A proline set between two aspartates, at the start of a helix, was the most distinctive residue of the chosen site on the target, a bacterial DUF1330 domain-containing protein. The starting design was a helical minibinder of 91 residues. All complexes described here were modelled, and every binding outcome is a prediction drawn from them, not a measurement.

Target sequence: MSTVLSATVEMKDPDKFKEYSPKAIASMEPYGGKLMLRAKVEKVIHGPIPHQVIALFEFPDSAAIDSWYNSDEYKALISLRDEAAVIRFAIAESF

Starting binder sequence: LSERERRLVRVLDILLRKYERAQRQGEQQGRTPEQQLMQESGFSPEDAFLYRQIYRTMRRYHRRRRQGASQQQLRRELRIAEDFLWKLVFS

Modelled complex:
Amino acid sequence: MSTVLSATVEMKDPDKFKEYSPKAIASMEPYGGKLMLRAKVEKVIHGPIPHQVIALFEFPDSAAIDSWYNSDEYKALISLRDEAAVIRFAIAESF
Amino acid sequence: LSERERRLVRVLDILLRKYERAQRQGEQQGRTPEQQLMQESGFSPEDAFLYRQIYRTMRRYHRRRRQGASQQQLRRELRIAEDFLWKLVFS
């Protein structure tokens, strides 16, 4: 069983996203978070899909994700995030 | 063009306009657009090169679109620009 942070990225400013992404990933490391998968959307089959990137991050548990999301390290990135993209986060458990 | 392709054009056009801005600012200060981008944004020389390729490709895309190029030709240009975009963003 794995605890996963799901992210979709609808880019607004690619330069700012280039800056944001590695900083966001680095901010997860003290909380045990690490990248599992990152993929670009190649083709839309159905529905409105506004995002260009899908990412999955593994964390020890959901409390670790909560601690990361509310951390000073991540909060410092929120202004850059909001300039860079519309990002949608969800916590998921594998089964 | 599909909705995905139209969104991609909008994203790439942001970079096109930023490169044009760097061109204008660089001319005022005796710098290439690449030198200007590296100074303003901390880009590596490889990042600046990728930015230039996106600019050239999107200029060609828009020129060909205005000249009535086929959807196939336009999609080919867009795929080239997209490959550069992903190299830039995730380099």

The site comprised the helix carrying target P14, D15, F17 and K18, the loop holding D13, and neighbouring strands and loops that included M11, R38, K40, Q52 and V53. Each variant carried one binder mutation and was compared with the parent sequence, the best design at that point.

The effect of K to R at position 18, in the binder's first helix, was to boost predicted binding. Arginine retained the lysine's salt bridges to target D13 and D15, and its broad guanidinium group may have spanned the carboxylates more comfortably. Elsewhere, binder D83 gained a salt bridge to target K40 and binder V89 met target P14, while binder R4 and R7 gave up some contacts. This variant became the parent sequence.

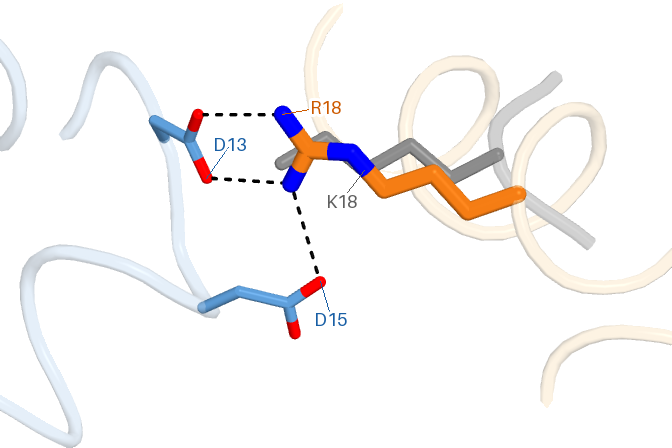
K to R at binder position 18, with the old side chain in gray, the new one in orange and target D13 and D15 in blue. Dashes in these pictures mark polar contacts in a single prediction; a bond that most other predictions lack is treated as absent in the text.

The binder bearing L to M at position 88, in the fourth helix, was predicted to perform like the parent sequence, which was retained. Methionine kept both the backbone hydrogen bond to target K18 and the packing against it, suggesting that either flexible, nonpolar side chain could lie along the lysine.

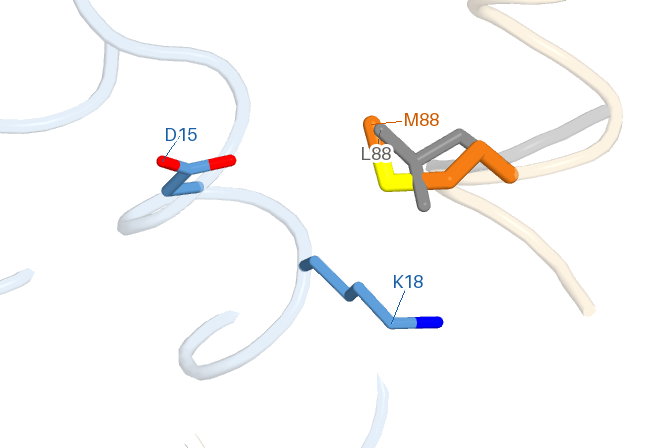
L to M at binder position 88, beside target D15 and K18.

The mutant with V to A at position 89 looked like a step backward in the predictions. Valine had rested against target P14 and F17 from the fourth helix, whereas alanine only grazed the area. A methyl group was probably too small to fill this hydrophobic space.

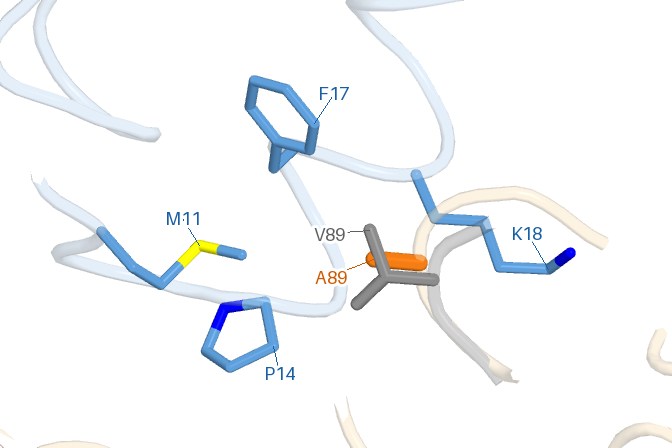
V to A at binder position 89, with target M11, P14, F17 and K18.

What R to L at position 18 did was reduce predicted binding sharply. Leucine could form no salt bridge to target D13 or D15 and merely brushed the latter, while binder Y51 stopped packing against D15. This acidic patch appeared to need a positive partner.

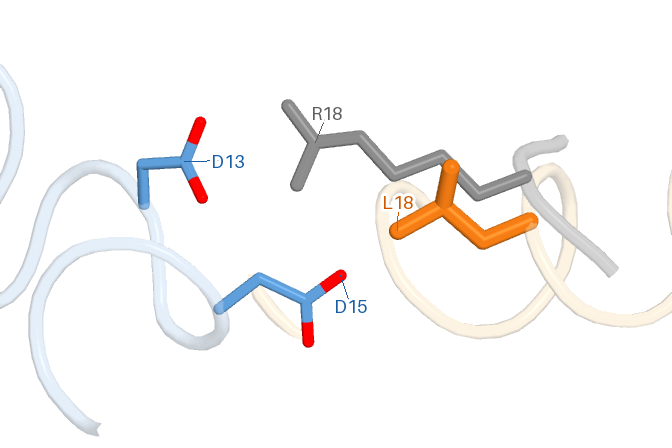
R to L at binder position 18, near target D13 and D15.

The variant carrying F to Y at position 43, in a binder loop, outperformed the parent sequence in the models. The ring still lay against target K18, and the added hydroxyl formed a hydrogen bond to target D15. Gaining a polar contact without sacrificing packing plausibly explained the improvement, and the mutation was carried forward alongside binder R18.

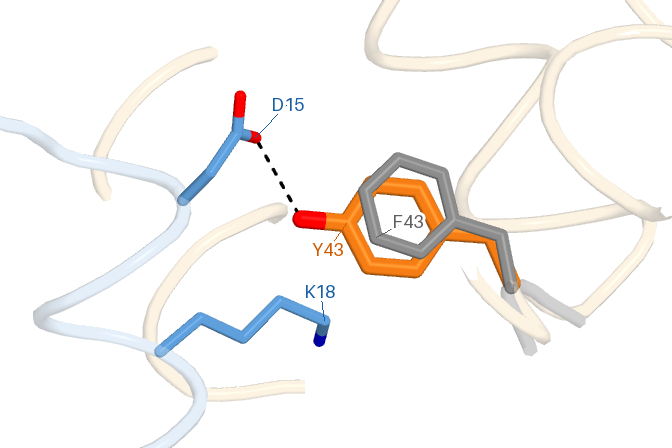
F to Y at binder position 43, with target D15 and K18.

By prediction, V to M at position 11 was a large step backward. In the first helix, valine had fitted against target M11 and P14; methionine kept these contacts and extended to target Q52. Binder R4 meanwhile exchanged its hydrogen bonds to the backbone of target I49 and H51 for one to V41, so the longer side chain may have disturbed the seating of the helix.

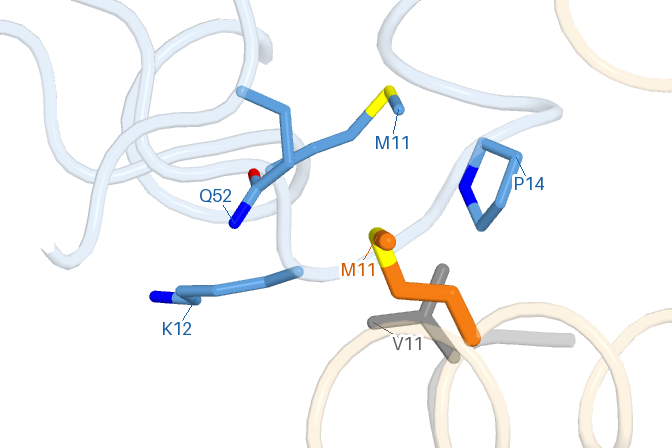
V to M at binder position 11, among target M11, K12, P14 and Q52.

The consequence of Y to A at position 43 was a steep fall in predicted binding. Alanine made no lasting contact with the target, forfeiting the hydrogen bond to D15 and the packing against K18. It was presumably too short to reach either from the loop.

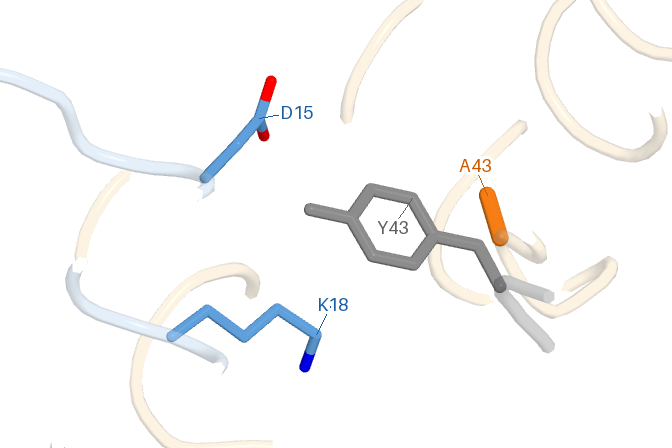
Y to A at binder position 43, shown with target D15 and K18.

The binder bearing Y to P at position 43 was predicted to underperform the parent sequence. Proline likewise lost hold of target D15 and K18, having neither the ring's reach nor its hydroxyl. The contacts did not explain why it cost less than alanine.

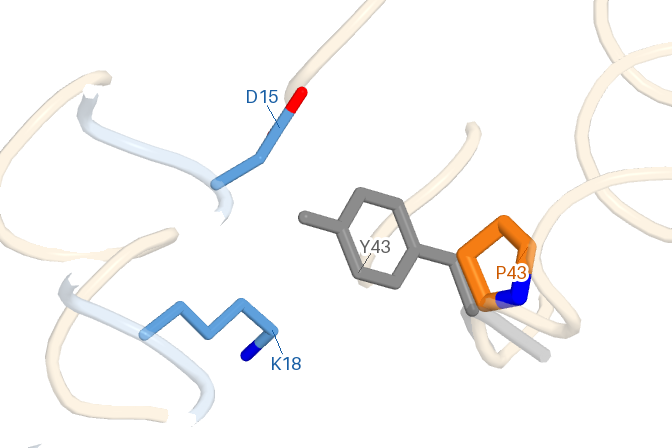
Y to P at binder position 43, near target D15 and K18.

The mutant with Y to Q at position 43 appeared to be a major setback in the models. Although glutamine can donate hydrogen bonds, it made only glancing contact with target D15 and left target K18, against which binder L88 also ceased to pack. Polarity alone seemed no substitute for a rigid ring that could position a donor.

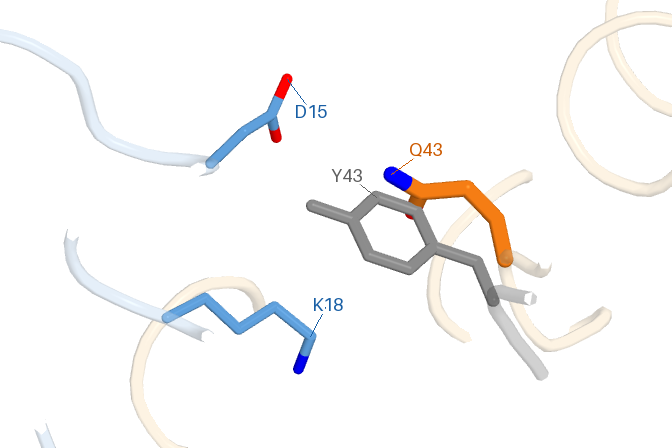
Y to Q at binder position 43, beside target D15 and K18.

What F to N at position 90 did was weaken predicted binding greatly. Near the end of the fourth helix, phenylalanine had nestled against target F17, R38 and V53. Asparagine replaced all this with a hydrogen bond to R38, probably poor compensation for uncovering a largely nonpolar surface.

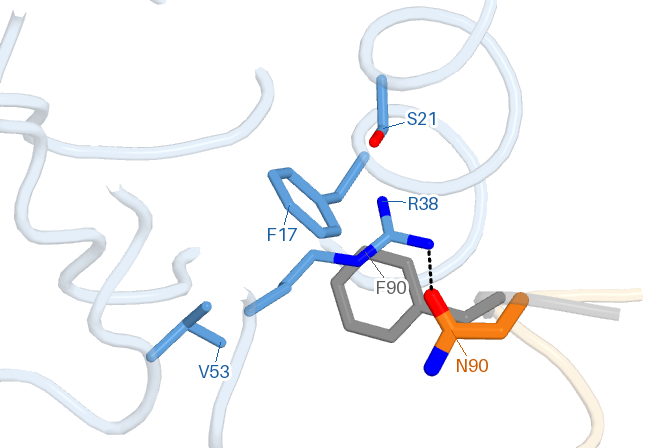
F to N at binder position 90, with target F17, S21, R38 and V53.

The variant carrying L to T at position 88 fell far short of the parent sequence in the predictions. The backbone hydrogen bond to target K18 survived, but the side-chain packing did not, and binder Y51 no longer lay against target D15. Threonine, short and branched at the β-carbon, may have suited neither the lysine nor the binder's helix.

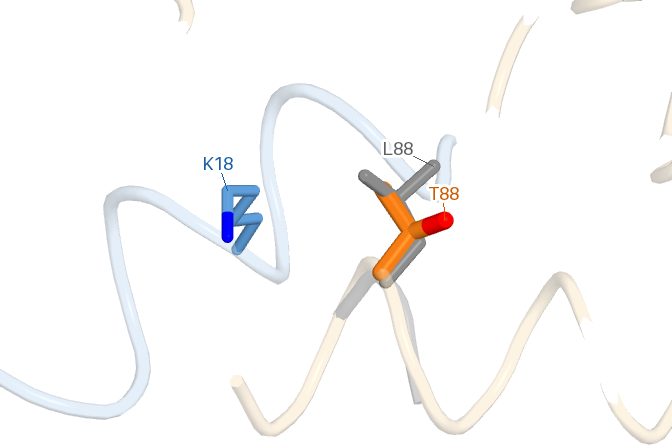
L to T at binder position 88, next to target K18.

In the models, L to S at position 15 looked essentially neutral, and the parent sequence stood. Leucine had leaned on target P14 from the first helix, whereas serine scarcely reached it. That contact seemed dispensable, perhaps because binder V11, L85 and V89 also surrounded the proline.

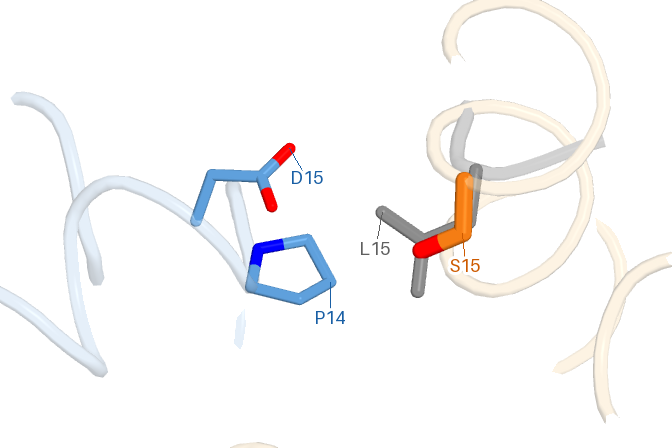
L to S at binder position 15, near target P14 and D15.

The effect of S to Y at position 91, the binder's C-terminus, was to reduce predicted binding. Serine had formed a hydrogen bond to target K18, while tyrosine found no stable partner. The small residue probably held its hydroxyl near the lysine's amino group in a way the long ring could not.

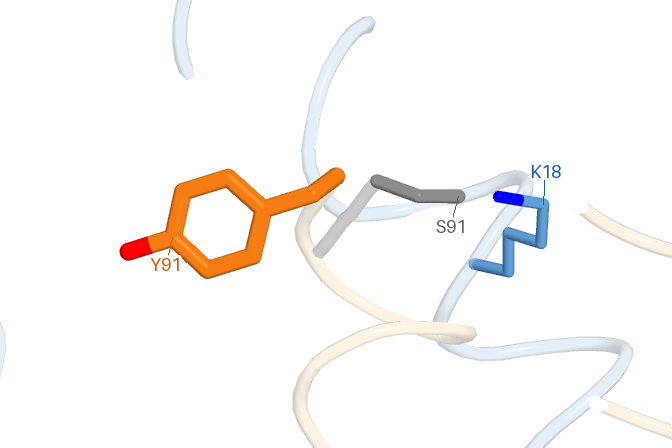
S to Y at binder position 91, beside target K18.

The binder bearing V to L at position 89 was predicted to underperform the parent sequence by a wide margin. Leucine touched more of the target, adding M11 and K18 to P14 and F17, yet binder L85 lost target P14 and binder R4 shifted from target I49 and H51 toward V41 and E42. With alanine also disfavoured, the space appeared sized for valine, and extra bulk may have displaced the binder.

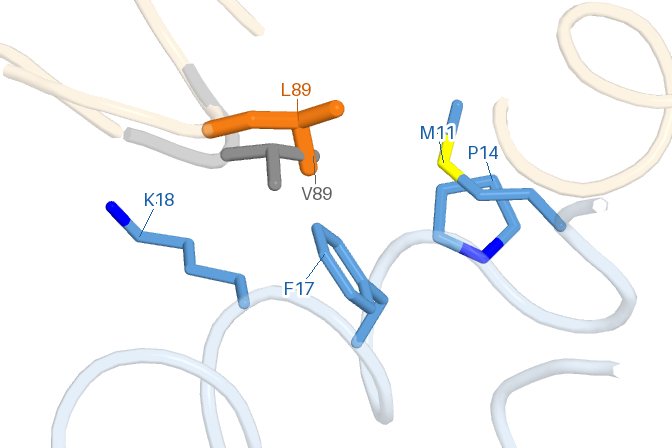
V to L at binder position 89, among target M11, P14, F17 and K18.

The mutant with F to H at position 90 looked like a loss in the predictions. Histidine lay against target R38 and hydrogen-bonded to it, but relinquished target F17 and V53. Its ring may explain why the penalty was milder than with asparagine, although both results pointed to a need for nonpolar coverage.

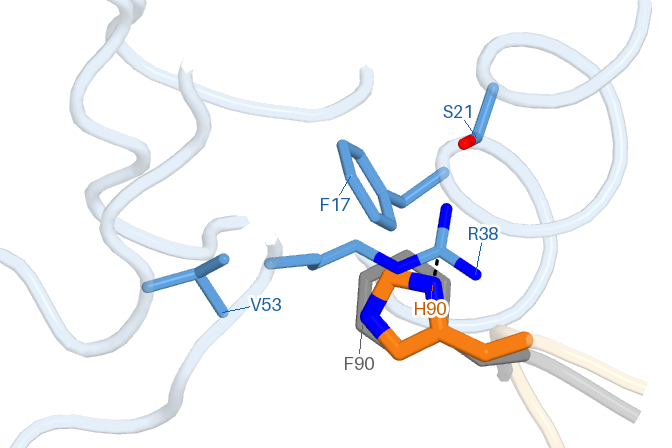
F to H at binder position 90, shown with target F17, S21, R38 and V53.

What W to L at position 86 did was strengthen predicted binding. Tryptophan, in the fourth helix, had spread across target M11, K40, Q52 and V53, and leucine retained only K40 and V53. However, target K18 gained packing from binder V89 and a hydrogen bond from the backbone of binder S91, so the smaller side chain may have let the helix end settle more closely. The mutation joined binder R18 and Y43 in the new parent sequence.

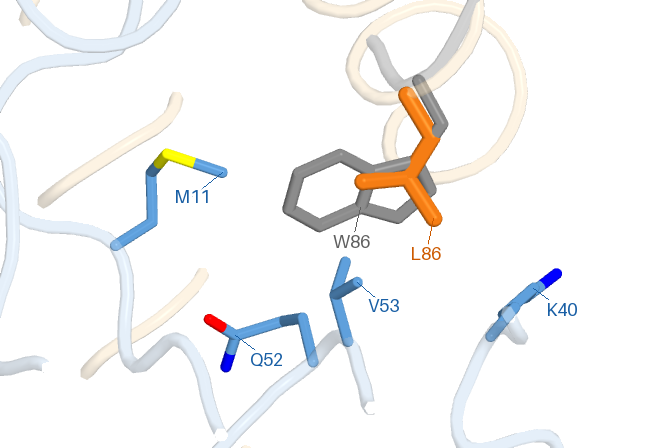
W to L at binder position 86, with target M11, K40, Q52 and V53.

The variant carrying L to I at position 88 fared far worse than this parent sequence in the models. Isoleucine preserved leucine's contacts with target K18, but the backbone of binder S91 lost its hydrogen bond to that lysine. Since threonine had also been costly and methionine tolerated, β-branching may have distorted the end of the helix.

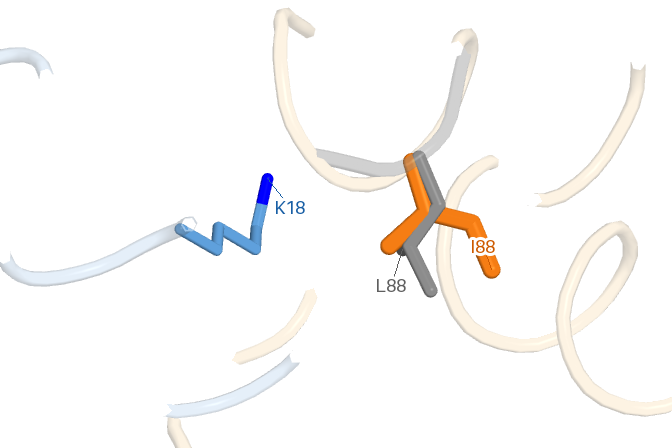
L to I at binder position 88, next to target K18.

By prediction, V to E at position 11 was a marked deterioration. Glutamate still touched target M11 and formed a hydrogen bond to Q52, but abandoned P14, while binder L86 lost target V53. A charge probably suited this nonpolar spot poorly and, like methionine, the side chain may simply have been too long.

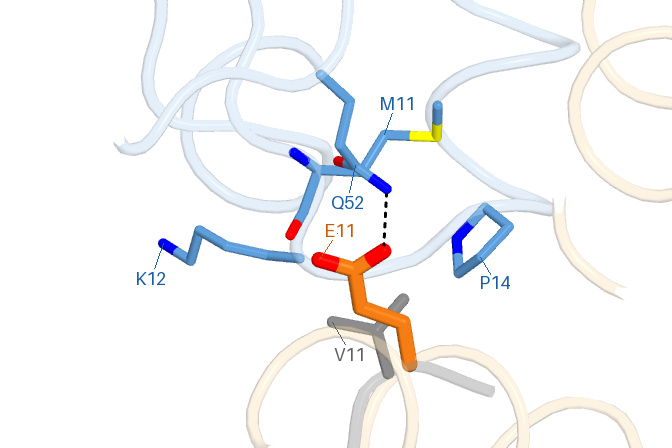
V to E at binder position 11, among target M11, K12, P14 and Q52.

The result of R to K at position 18, restoring the original residue, was weaker predicted binding. Lysine kept the salt bridge to target D15 but not to D13, and binder Y51 lost its packing against D15. Lysine had reached both aspartates in the starting design, so arginine's advantage may have lain in engaging them more reliably.

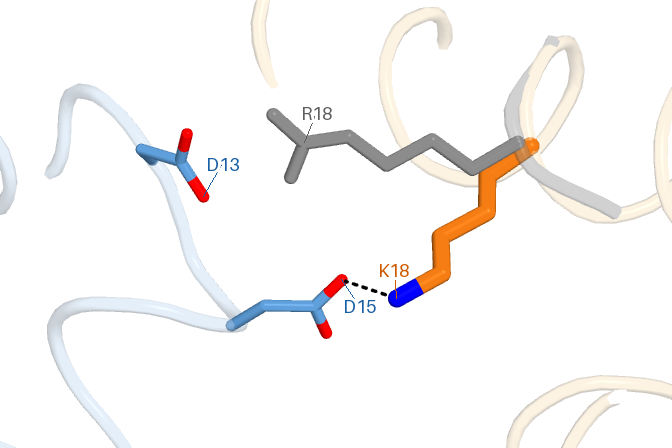
R to K at binder position 18, with target D13 and D15.

The best design overall therefore combined K to R at position 18, F to Y at position 43 and W to L at position 86. It was predicted to bind far better than the starting design, and its interface was modelled with confidence.

Final binder sequence: LSERERRLVRVLDILLRRYERAQRQGEQQGRTPEQQLMQESGYSPEDAFLYRQIYRTMRRYHRRRRQGASQQQLRRELRIAEDFLLKLVFS

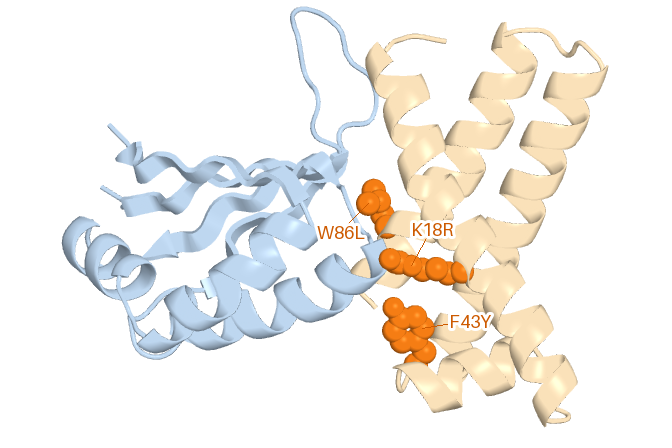
The whole final complex, with the target in pale blue, the binder in pale orange and the side chains that differ from the start as orange spheres.

Taken together, the predictions favoured a binder that met the target's charged residues with well-placed partners and fitted its nonpolar surface without crowding it. Target D13 and D15 were best served by arginine at binder position 18, and D15 and K18 by tyrosine at position 43. Target K18 also favoured leucine or methionine at position 88 and serine over tyrosine at 91. The surface around target M11, P14 and F17 preferred compact valines at positions 11 and 89, while phenylalanine at 90 covered F17, R38 and V53, and leucine at 86 suited K40 and V53 better than tryptophan did. Binder position 15 tolerated serine. Salt bridges from binder D47, R79 and D83 to target K18, E42 and K40, respectively, also featured in the final model, but these positions were not varied.

The predictions disfavoured removing the charge at binder position 18 or the aromatic ring at 43, placing polar residues at 90 or β-branched ones at 88, lengthening the side chain at 11, and making the one at 89 either larger or smaller. On this target, the fit of a side chain appeared to matter more than how much of the surface it touched.